The target is a putative bacterial N-acetyltransferase, or possibly one domain of it, with this sequence: MTQLRIRPAQASDCSTLTDISFQAKRHWKYPDEYMELWKEELTITAAYIANNTVFVGELEGEPVGFYSLAEMKDDLKVGTILIEKGVWLDHMFIYPKHIGKRIGTEFTAHMKSYLAGKKVDAVLIFVDPNAEGFYGKVGAKFRRDSDSSIPGRTIPVYELAIT

The starting design is a 78-residue minibinder: GTELIRAARKVAQALRKAWEKGGFSGKFTPEDEKLLREFLKLLGVSDEEADRLIKLYKKDPPFFLRILRALLKLLVLR

Folding the sequences together gives this model.
């Protein structure tokens, strides 16, 4: 039986996690200029791994996906954009050839268990519109619309209760 | 619009160079700081608030860089 194994990321994972990020995001066929602008977000560095919580999913010893958590120590408002204090799900990416294998559901269960052990009540998510169906399916609830950096555009914020 | 996206790209490139050159040296040059202020102005951030954000960078660079990555992420999400 092929089982997903989930482990903390190591610095040596950087290139693999970056590859997963780019392939997963490109799967949705965003314009090349968006992919270029997202390069900083989609590049997973050793520094990012050292300063955040990153978990890698493996099938038969091979990395197939990852998720990451980032903590905001305080509310921050930049112009009209509010980024609330708390724990945020910053990345959840799976190689496209492994989509539909419930890996995202297993990542969500692992994340809930991990955060329950940390006594965290909820995780916040800026939701890519292409992923709204998935987050709703795993029990995340719409919390509010956020302004994006583009005037007149909004991004939904979802909340996933840990307990 | 187009002006905001161009400013965002310049700031993203400055961030990449800072990380590649020294890991957490985190040092923006005076020219990088000018680009960041231009970007923040296009987001509607006052000069006073921009000053506070830059002081946060000096005090806690990893936390500020997380904020900056979040802002760049939100630039193109719908």
């Amino acid at each position: 039986m092929t089982q997903l194994r989930i482990r903390p990321a190591q610095a040596s994972d950087c290139s693999t996690l970056t590859d997963i990020s780019f392939q997963a995001k490109r799967h949705w066929k965003y314009p090349d200029e968006y992919m270029e602008l997202w390069k900083e977000e989609l590049t997973i560095t050793a520094a990012y791994i050292a300063n955040n919580t990153v978990f890698v999913g493996e099938l038969e010893g091979e990395p197939v996906g990852f998720y990451s958590l980032a903590e905001m120590k305080d509310d921050l408002k930049v112009g009209t954009i509010l980024i609330e204090k708390g724990v945020w799900l910053d990345h959840m990416f799976i190689y496209p050839k492994h989509i539909g294998k419930r890996i995202g559901t297993e990542f969500t269960a692992h994340m809930k268990s991990y955060l329950a052990g940390k006594k965290v009540d909820a995780v916040l998510i800026f939701v890519d519109p292409n992923a709204e169906g998935f987050y709703g399916k795993v029990g995340a609830k719409f919390r509010r619309d956020s302004d994006s950096s583009i005037p007149g555009r909004t991004i939904p914020v979802y909340e996933l209760a840990i307990t | 619009g187009t002006e905001l996206i161009r400013a965002a790209r310049k700031v993203a490139q400055a961030l990449r160079k800072a990380w590649e050159k020294g890991g957490f040296s985190g040092k923006f040059t005076p020219e990088d700081e000018k680009l960041l202020r231009e970007f923040l102005k296009l987001l509607g951030v006052s000069d006073e608030e921009a000053d506070r954000l830059i002081k946060l960078y000096k005090k806690d660079p990893p936390f500020f860089l997380r904020i900056l990555r979040a802002l760049l992420k939100l630039l193109v999400l719908r």

The binder has four helices and meets the target mainly through the fourth and the tail that follows it. Along that stretch, binder R66 hydrogen-bonds to target N52, binder K73 forms a salt bridge with target D90, and binder L74 rests against target F126 and I155. The first helix lies beside target E40 and A47.

All structures here are computed, as is every verdict on whether a mutation strengthens, weakens or maintains binding; nothing is measured. Each design is built on the baseline, meaning the best design so far, and compared with it.

The first design changes the binder's A to K at position 12 and L to H at position 43, and is predicted to be damaging. In the baseline, A12 on the first helix grazes target E40, and L43 on the second rests on target S149. The mutant cannot be placed on the target reliably, so contacts offer no explanation.

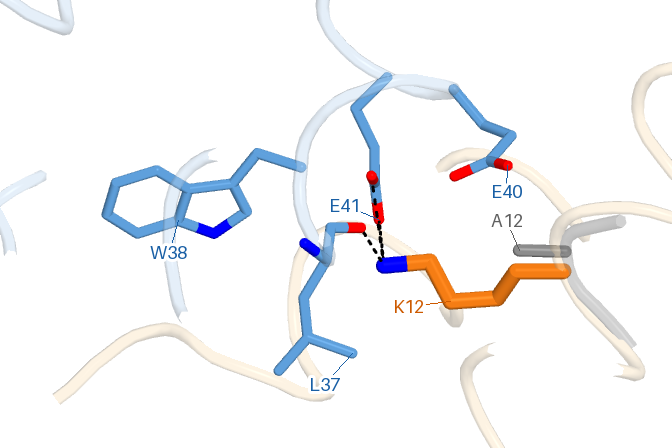
A to K at position 12, with the old side chain gray, the new one orange, and target L37, W38, E40 and E41 blue. Only one of the repeated predictions is pictured each time, with dashes for its possible hydrogen bonds; some don't hold up in repeat predictions, and the text doesn't count them.

Mutating A to W at position 70 is predicted to be strongly advantageous. This fourth-helix alanine scarcely reaches target I83, whereas tryptophan lies against target M72, I83, W88 and F126 and hydrogen-bonds to target D90. The large ring probably fills a mostly hydrophobic hollow that a methyl group leaves empty. This design becomes the baseline.

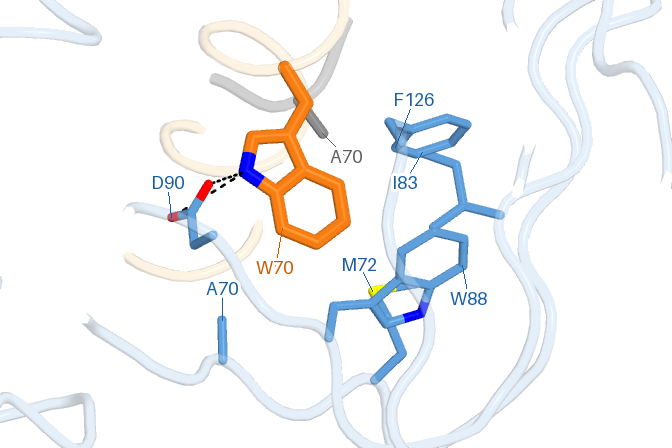
A to W at binder position 70, among target A70, M72, I83, W88, D90 and F126.

Next come R to P at position 9, A to I at 12, L to M at 15 and R to E at 66, a set predicted to be damaging. Position 9 loses its salt bridge to target E33, position 15 leaves target E40, and position 66 gives up its hydrogen bonds. Proline may disturb the first helix, and glutamate may be unwelcome near target E71, but no mutation can be singled out.

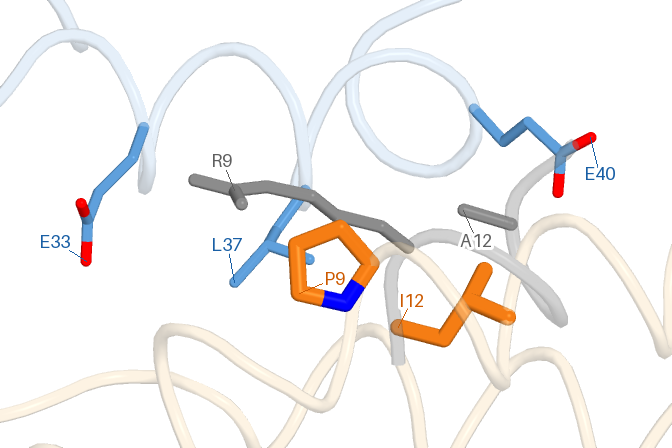
R to P at position 9 and A to I at position 12, near target E33, L37 and E40.

The prediction is also damaging for E to H at position 49, L to F at 53, R to Q at 69 and L to N at 77. Both third-helix positions, 49 and 53, let go of target V78. Binder Q69 stays against target E40 and E41 without arginine's salt bridge to target D90, and N77 trades packing on target D128 and I155 for a hydrogen bond to target R153. Which change matters is unclear, and none is kept.

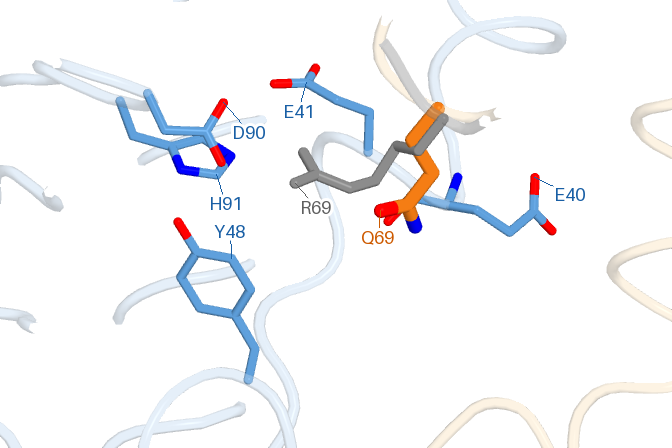
R to Q at position 69, with target E40, E41, Y48, D90 and H91.

A design with R to K at position 9, W to E at 19, F to Q at 63 and L to S at 77 is predicted to be advantageous. Binder E19 reaches target T45, where tryptophan had no lasting contact, and Q63 adds a hydrogen bond to the backbone of target E71. In the tail, S77 leaves target D128 and I155 for Y30, Y34 and W38, while its backbone bonds to target R153. These gains may outweigh the salt bridge to target E33 lost at position 9. All four mutations enter the baseline and share the credit.

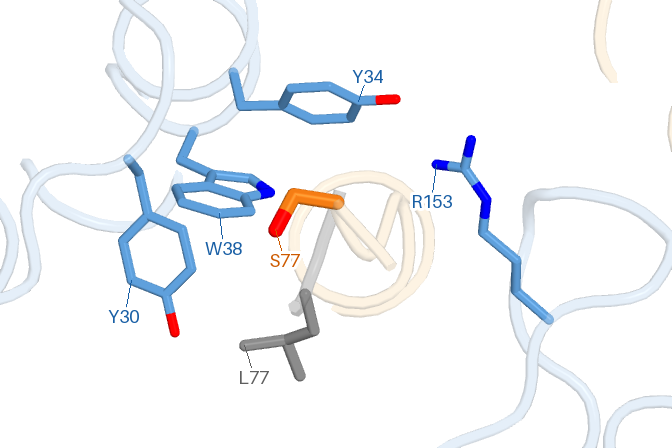
L to S at position 77, with the old binder laid onto the new pose, near target Y30, Y34, W38 and R153.

Changing R to K at position 16 and R to P at 78 is predicted to be advantageous too. Binder K16 still touches target E40, though without the salt bridge. The terminal arginine only skimmed the target, while proline settles against target Y34 and R153. Removing a positive side chain near R153 plausibly helps, but the effect is not isolated. Both mutations are carried forward.

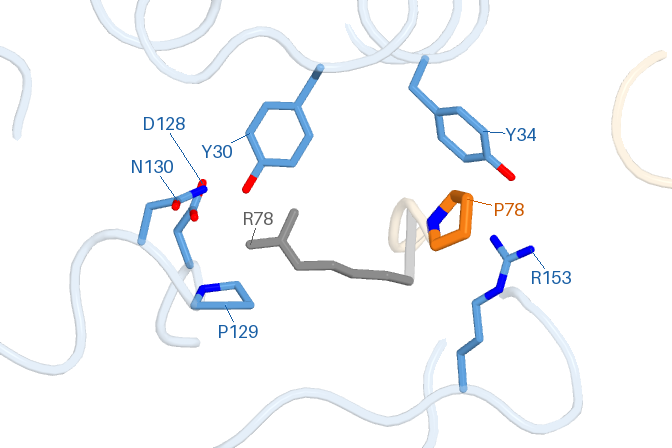
R to P at position 78, with target residues including Y34, P129 and R153.

Pairing E to Y at position 20 with L to I at 74 is predicted to be severely damaging. Position 20 has no stable target contact either way. Binder I74 keeps leucine's packing partners but loses the backbone hydrogen bond to target S149, and nearby tail contacts also go. Isoleucine branches close to the backbone and may distort the end of the helix, making it the likelier cause.

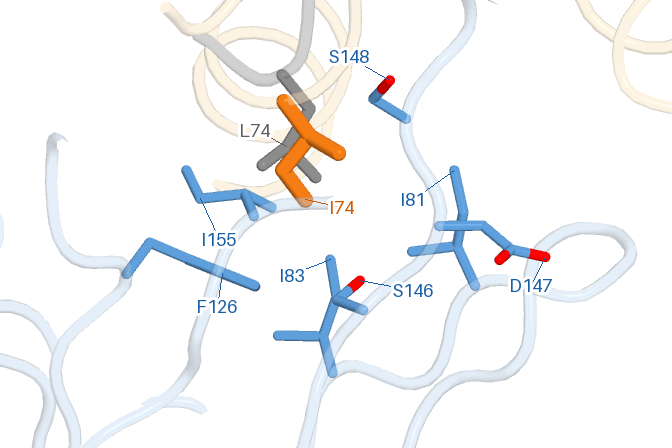
L to I at position 74, with target residues including I81, F126, S148 and I155.

Together, A to S at position 12 and V to G at 45 are predicted to be tolerated. Position 12 loosens from target E40, and loop position 45 from target V78. Binder L40 and L43 now meet V78 instead, which may compensate. With no clear gain, the baseline stands.

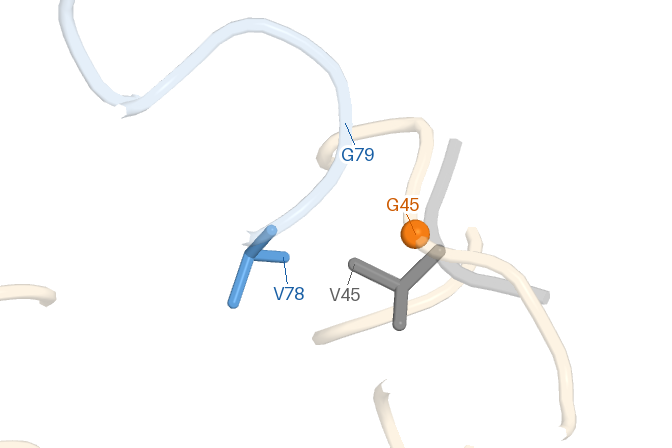
V to G at position 45, beside target V78 and G79.

On its own, A to S at position 12 is again predicted to be tolerated and is not adopted. Serine only brushes target L37 and E40, suggesting that alanine's firmer contact with E40 contributes little.

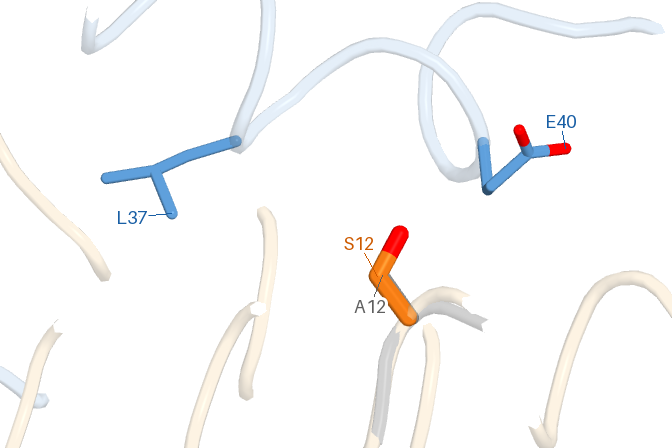
A to S at position 12, beside target L37 and E40.

The mutation R to T at position 66 is predicted to be tolerated. The short threonine loses arginine's hydrogen bonds to target N51 and N52, but binder Q63, I67 and W70 pick up contacts. Those bonds therefore seem replaceable, although the baseline keeps arginine.

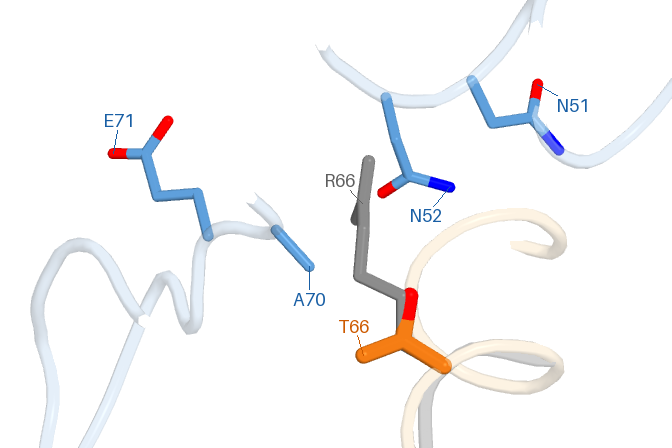
R to T at position 66, near target N51, N52, A70 and E71.

For P to V at position 62, the prediction is likewise a tolerated change. Either side chain rests on target N51 from this early part of the fourth helix, so the contact apparently does not require proline's ring. The baseline is unchanged.

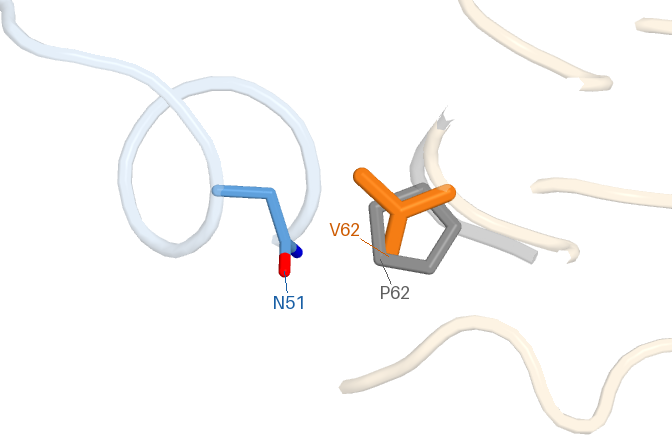
P to V at position 62, beside target N51.

Combining G to I at position 23 with W to F at 70 is predicted to be tolerated. Binder I23, in a loop, makes no lasting contact where glycine grazed target A47. F70 still lies against target M72, I83 and W88 but cannot hydrogen-bond to target D90. This suggests that aromatic bulk matters more here than the bond. Neither mutation is retained.

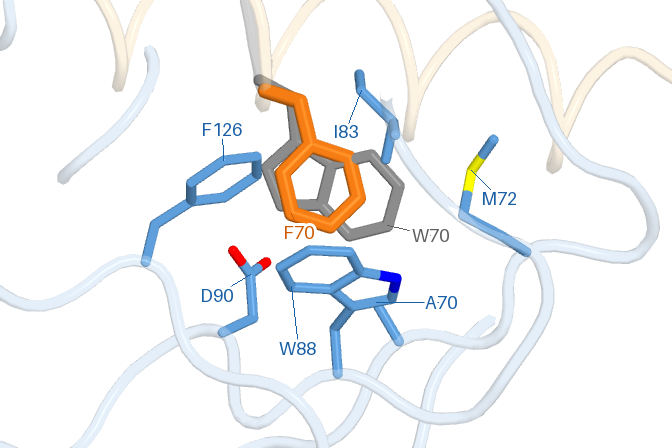
W to F at binder position 70, among target A70, M72, I83, W88, D90 and F126.

Back on the first helix, L to Q at position 15 is predicted to be damaging. Leucine leans on target E40, glutamine hardly reaches it, and binder E19 loses target A47. Leucine may be better at covering the nonpolar stem of the target glutamate and keeping the helix seated.

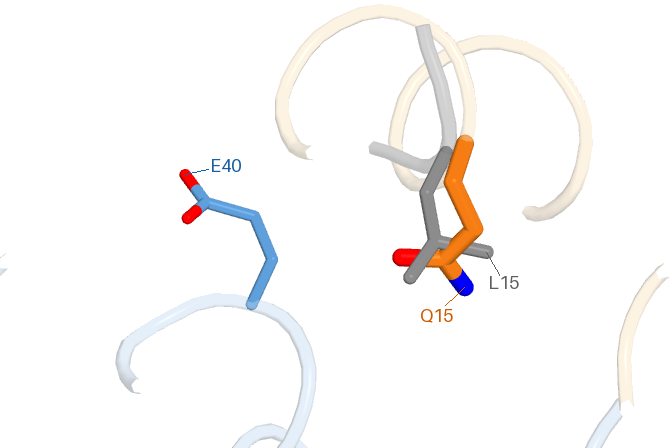
L to Q at position 15, beside target E40.

One residue along, K to L at position 16 is also predicted to be damaging. Leucine keeps the contact with target E40 and even adds target T43, yet binder A12 and E19 lose contacts, and E19 ends up near the like-charged E40. A positive residue, whether lysine or the original arginine, probably suits this acidic spot better.

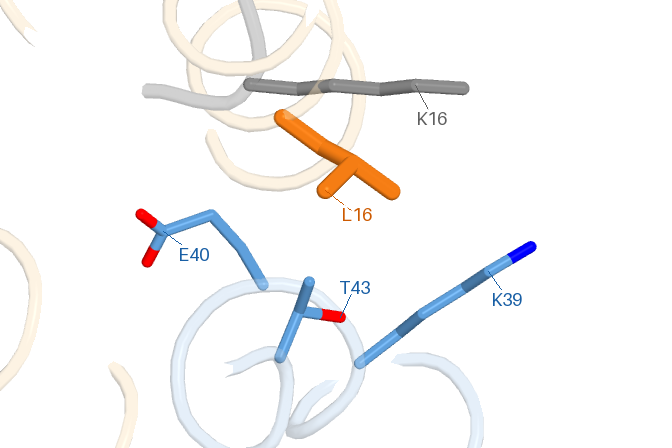
K to L at position 16, near target K39, E40 and T43.

Another design changes A to M at position 12, L to I at 65, L to R at 74 and L to A at 75, and is predicted to be highly damaging. Position 12 shifts from target E40 to L37, and position 65 loses a faint touch on target N51. Binder R74 gives up target I81 and S148, while A75 loses all of leucine's packing and the backbone bond to target W38. Placing a charge in a hydrophobic site while shrinking its neighbour is a plausible cause, though the effects cannot be separated.

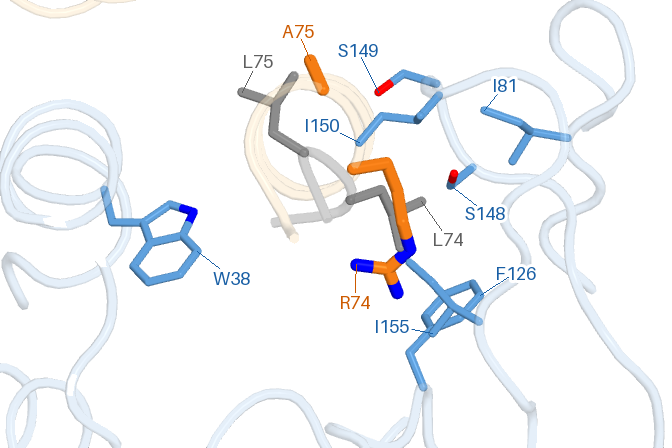
L to R at position 74 and L to A at position 75, with target residues including W38, I81, F126, S149 and I150.

With K to L at position 16 and L to V at 75, the prediction is strongly damaging. Binder L16 sits as it does alone. V75 keeps target L37 and S149 but loses I150 and the backbone bond to W38, and binder L74 and V76 both slip off target S148. Since the mutation at 16 is milder by itself, the shorter, branched valine probably adds to the harm.

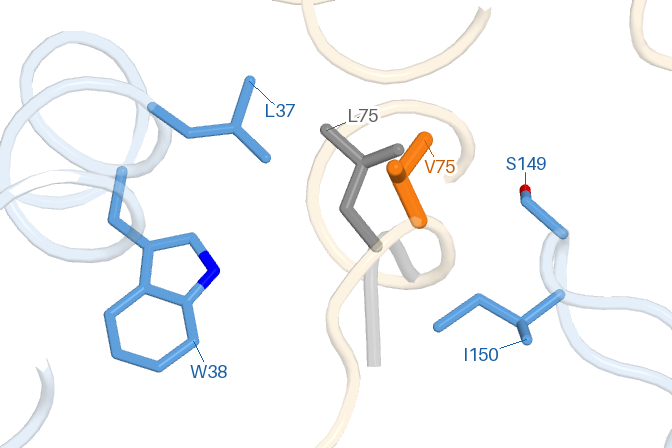
L to V at position 75, among target L37, W38, S149 and I150.

Mutating R to T at position 66 and V to L at 76 is predicted to be damaging. Binder T66 again forgoes the bonds to target N51 and N52. Binder V76 lies against target S148, R153 and I155, with a backbone bond to R153, whereas leucine exchanges all of these for target W38. Because the threonine is tolerated alone, a poor fit at 76 is the likely cause.

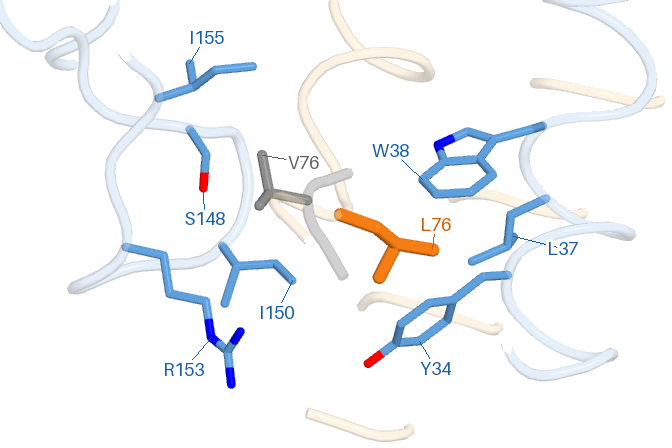
V to L at position 76, with target residues including W38, S148, R153 and I155.

The best design overall carries R to K at position 9, R to K at 16, W to E at 19, F to Q at 63, A to W at 70, L to S at 77 and R to P at 78. It is predicted to bind far better than the start, through a confidently modelled interface. Its sequence is: GTELIRAAKKVAQALKKAEEKGGFSGKFTPEDEKLLREFLKLLGVSDEEADRLIKLYKKDPPQFLRILRWLLKLLVSP

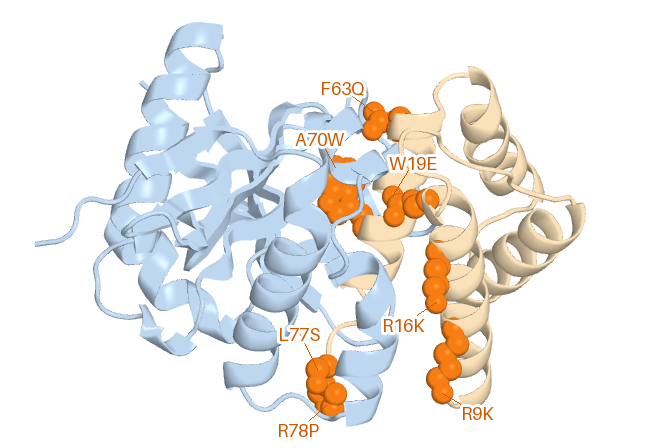
The final complex, with the target pale blue, the binder pale orange and the side chains that differ from the start as orange spheres.

The predictions favor a binder that grips this target with its fourth helix and tail. The clearest preference is for a large aromatic residue at position 70, against target M72, I83 and W88. Leucines at 74 and 75 and valine at 76 appear to combine close packing with backbone hydrogen bonds to target S149, W38 and R153. Serine and proline at 77 and 78 suit the surface around target Y34, although each arrives alongside other mutations. Binder R69 and K73 face target E41, with the lysine also pairing with target D90, but their individual value is untested. On the first helix, leucine at 15 and a positive residue at 16 are favored beside target E40.

Binder positions 12, 45, 62 and 66 have some latitude. The predictions argue against a tiny side chain at 70, a polar one at 15 or a hydrophobic one at 16. They also caution against reshaping positions 74 to 76, where even designs with swaps among leucine, isoleucine and valine fare worse.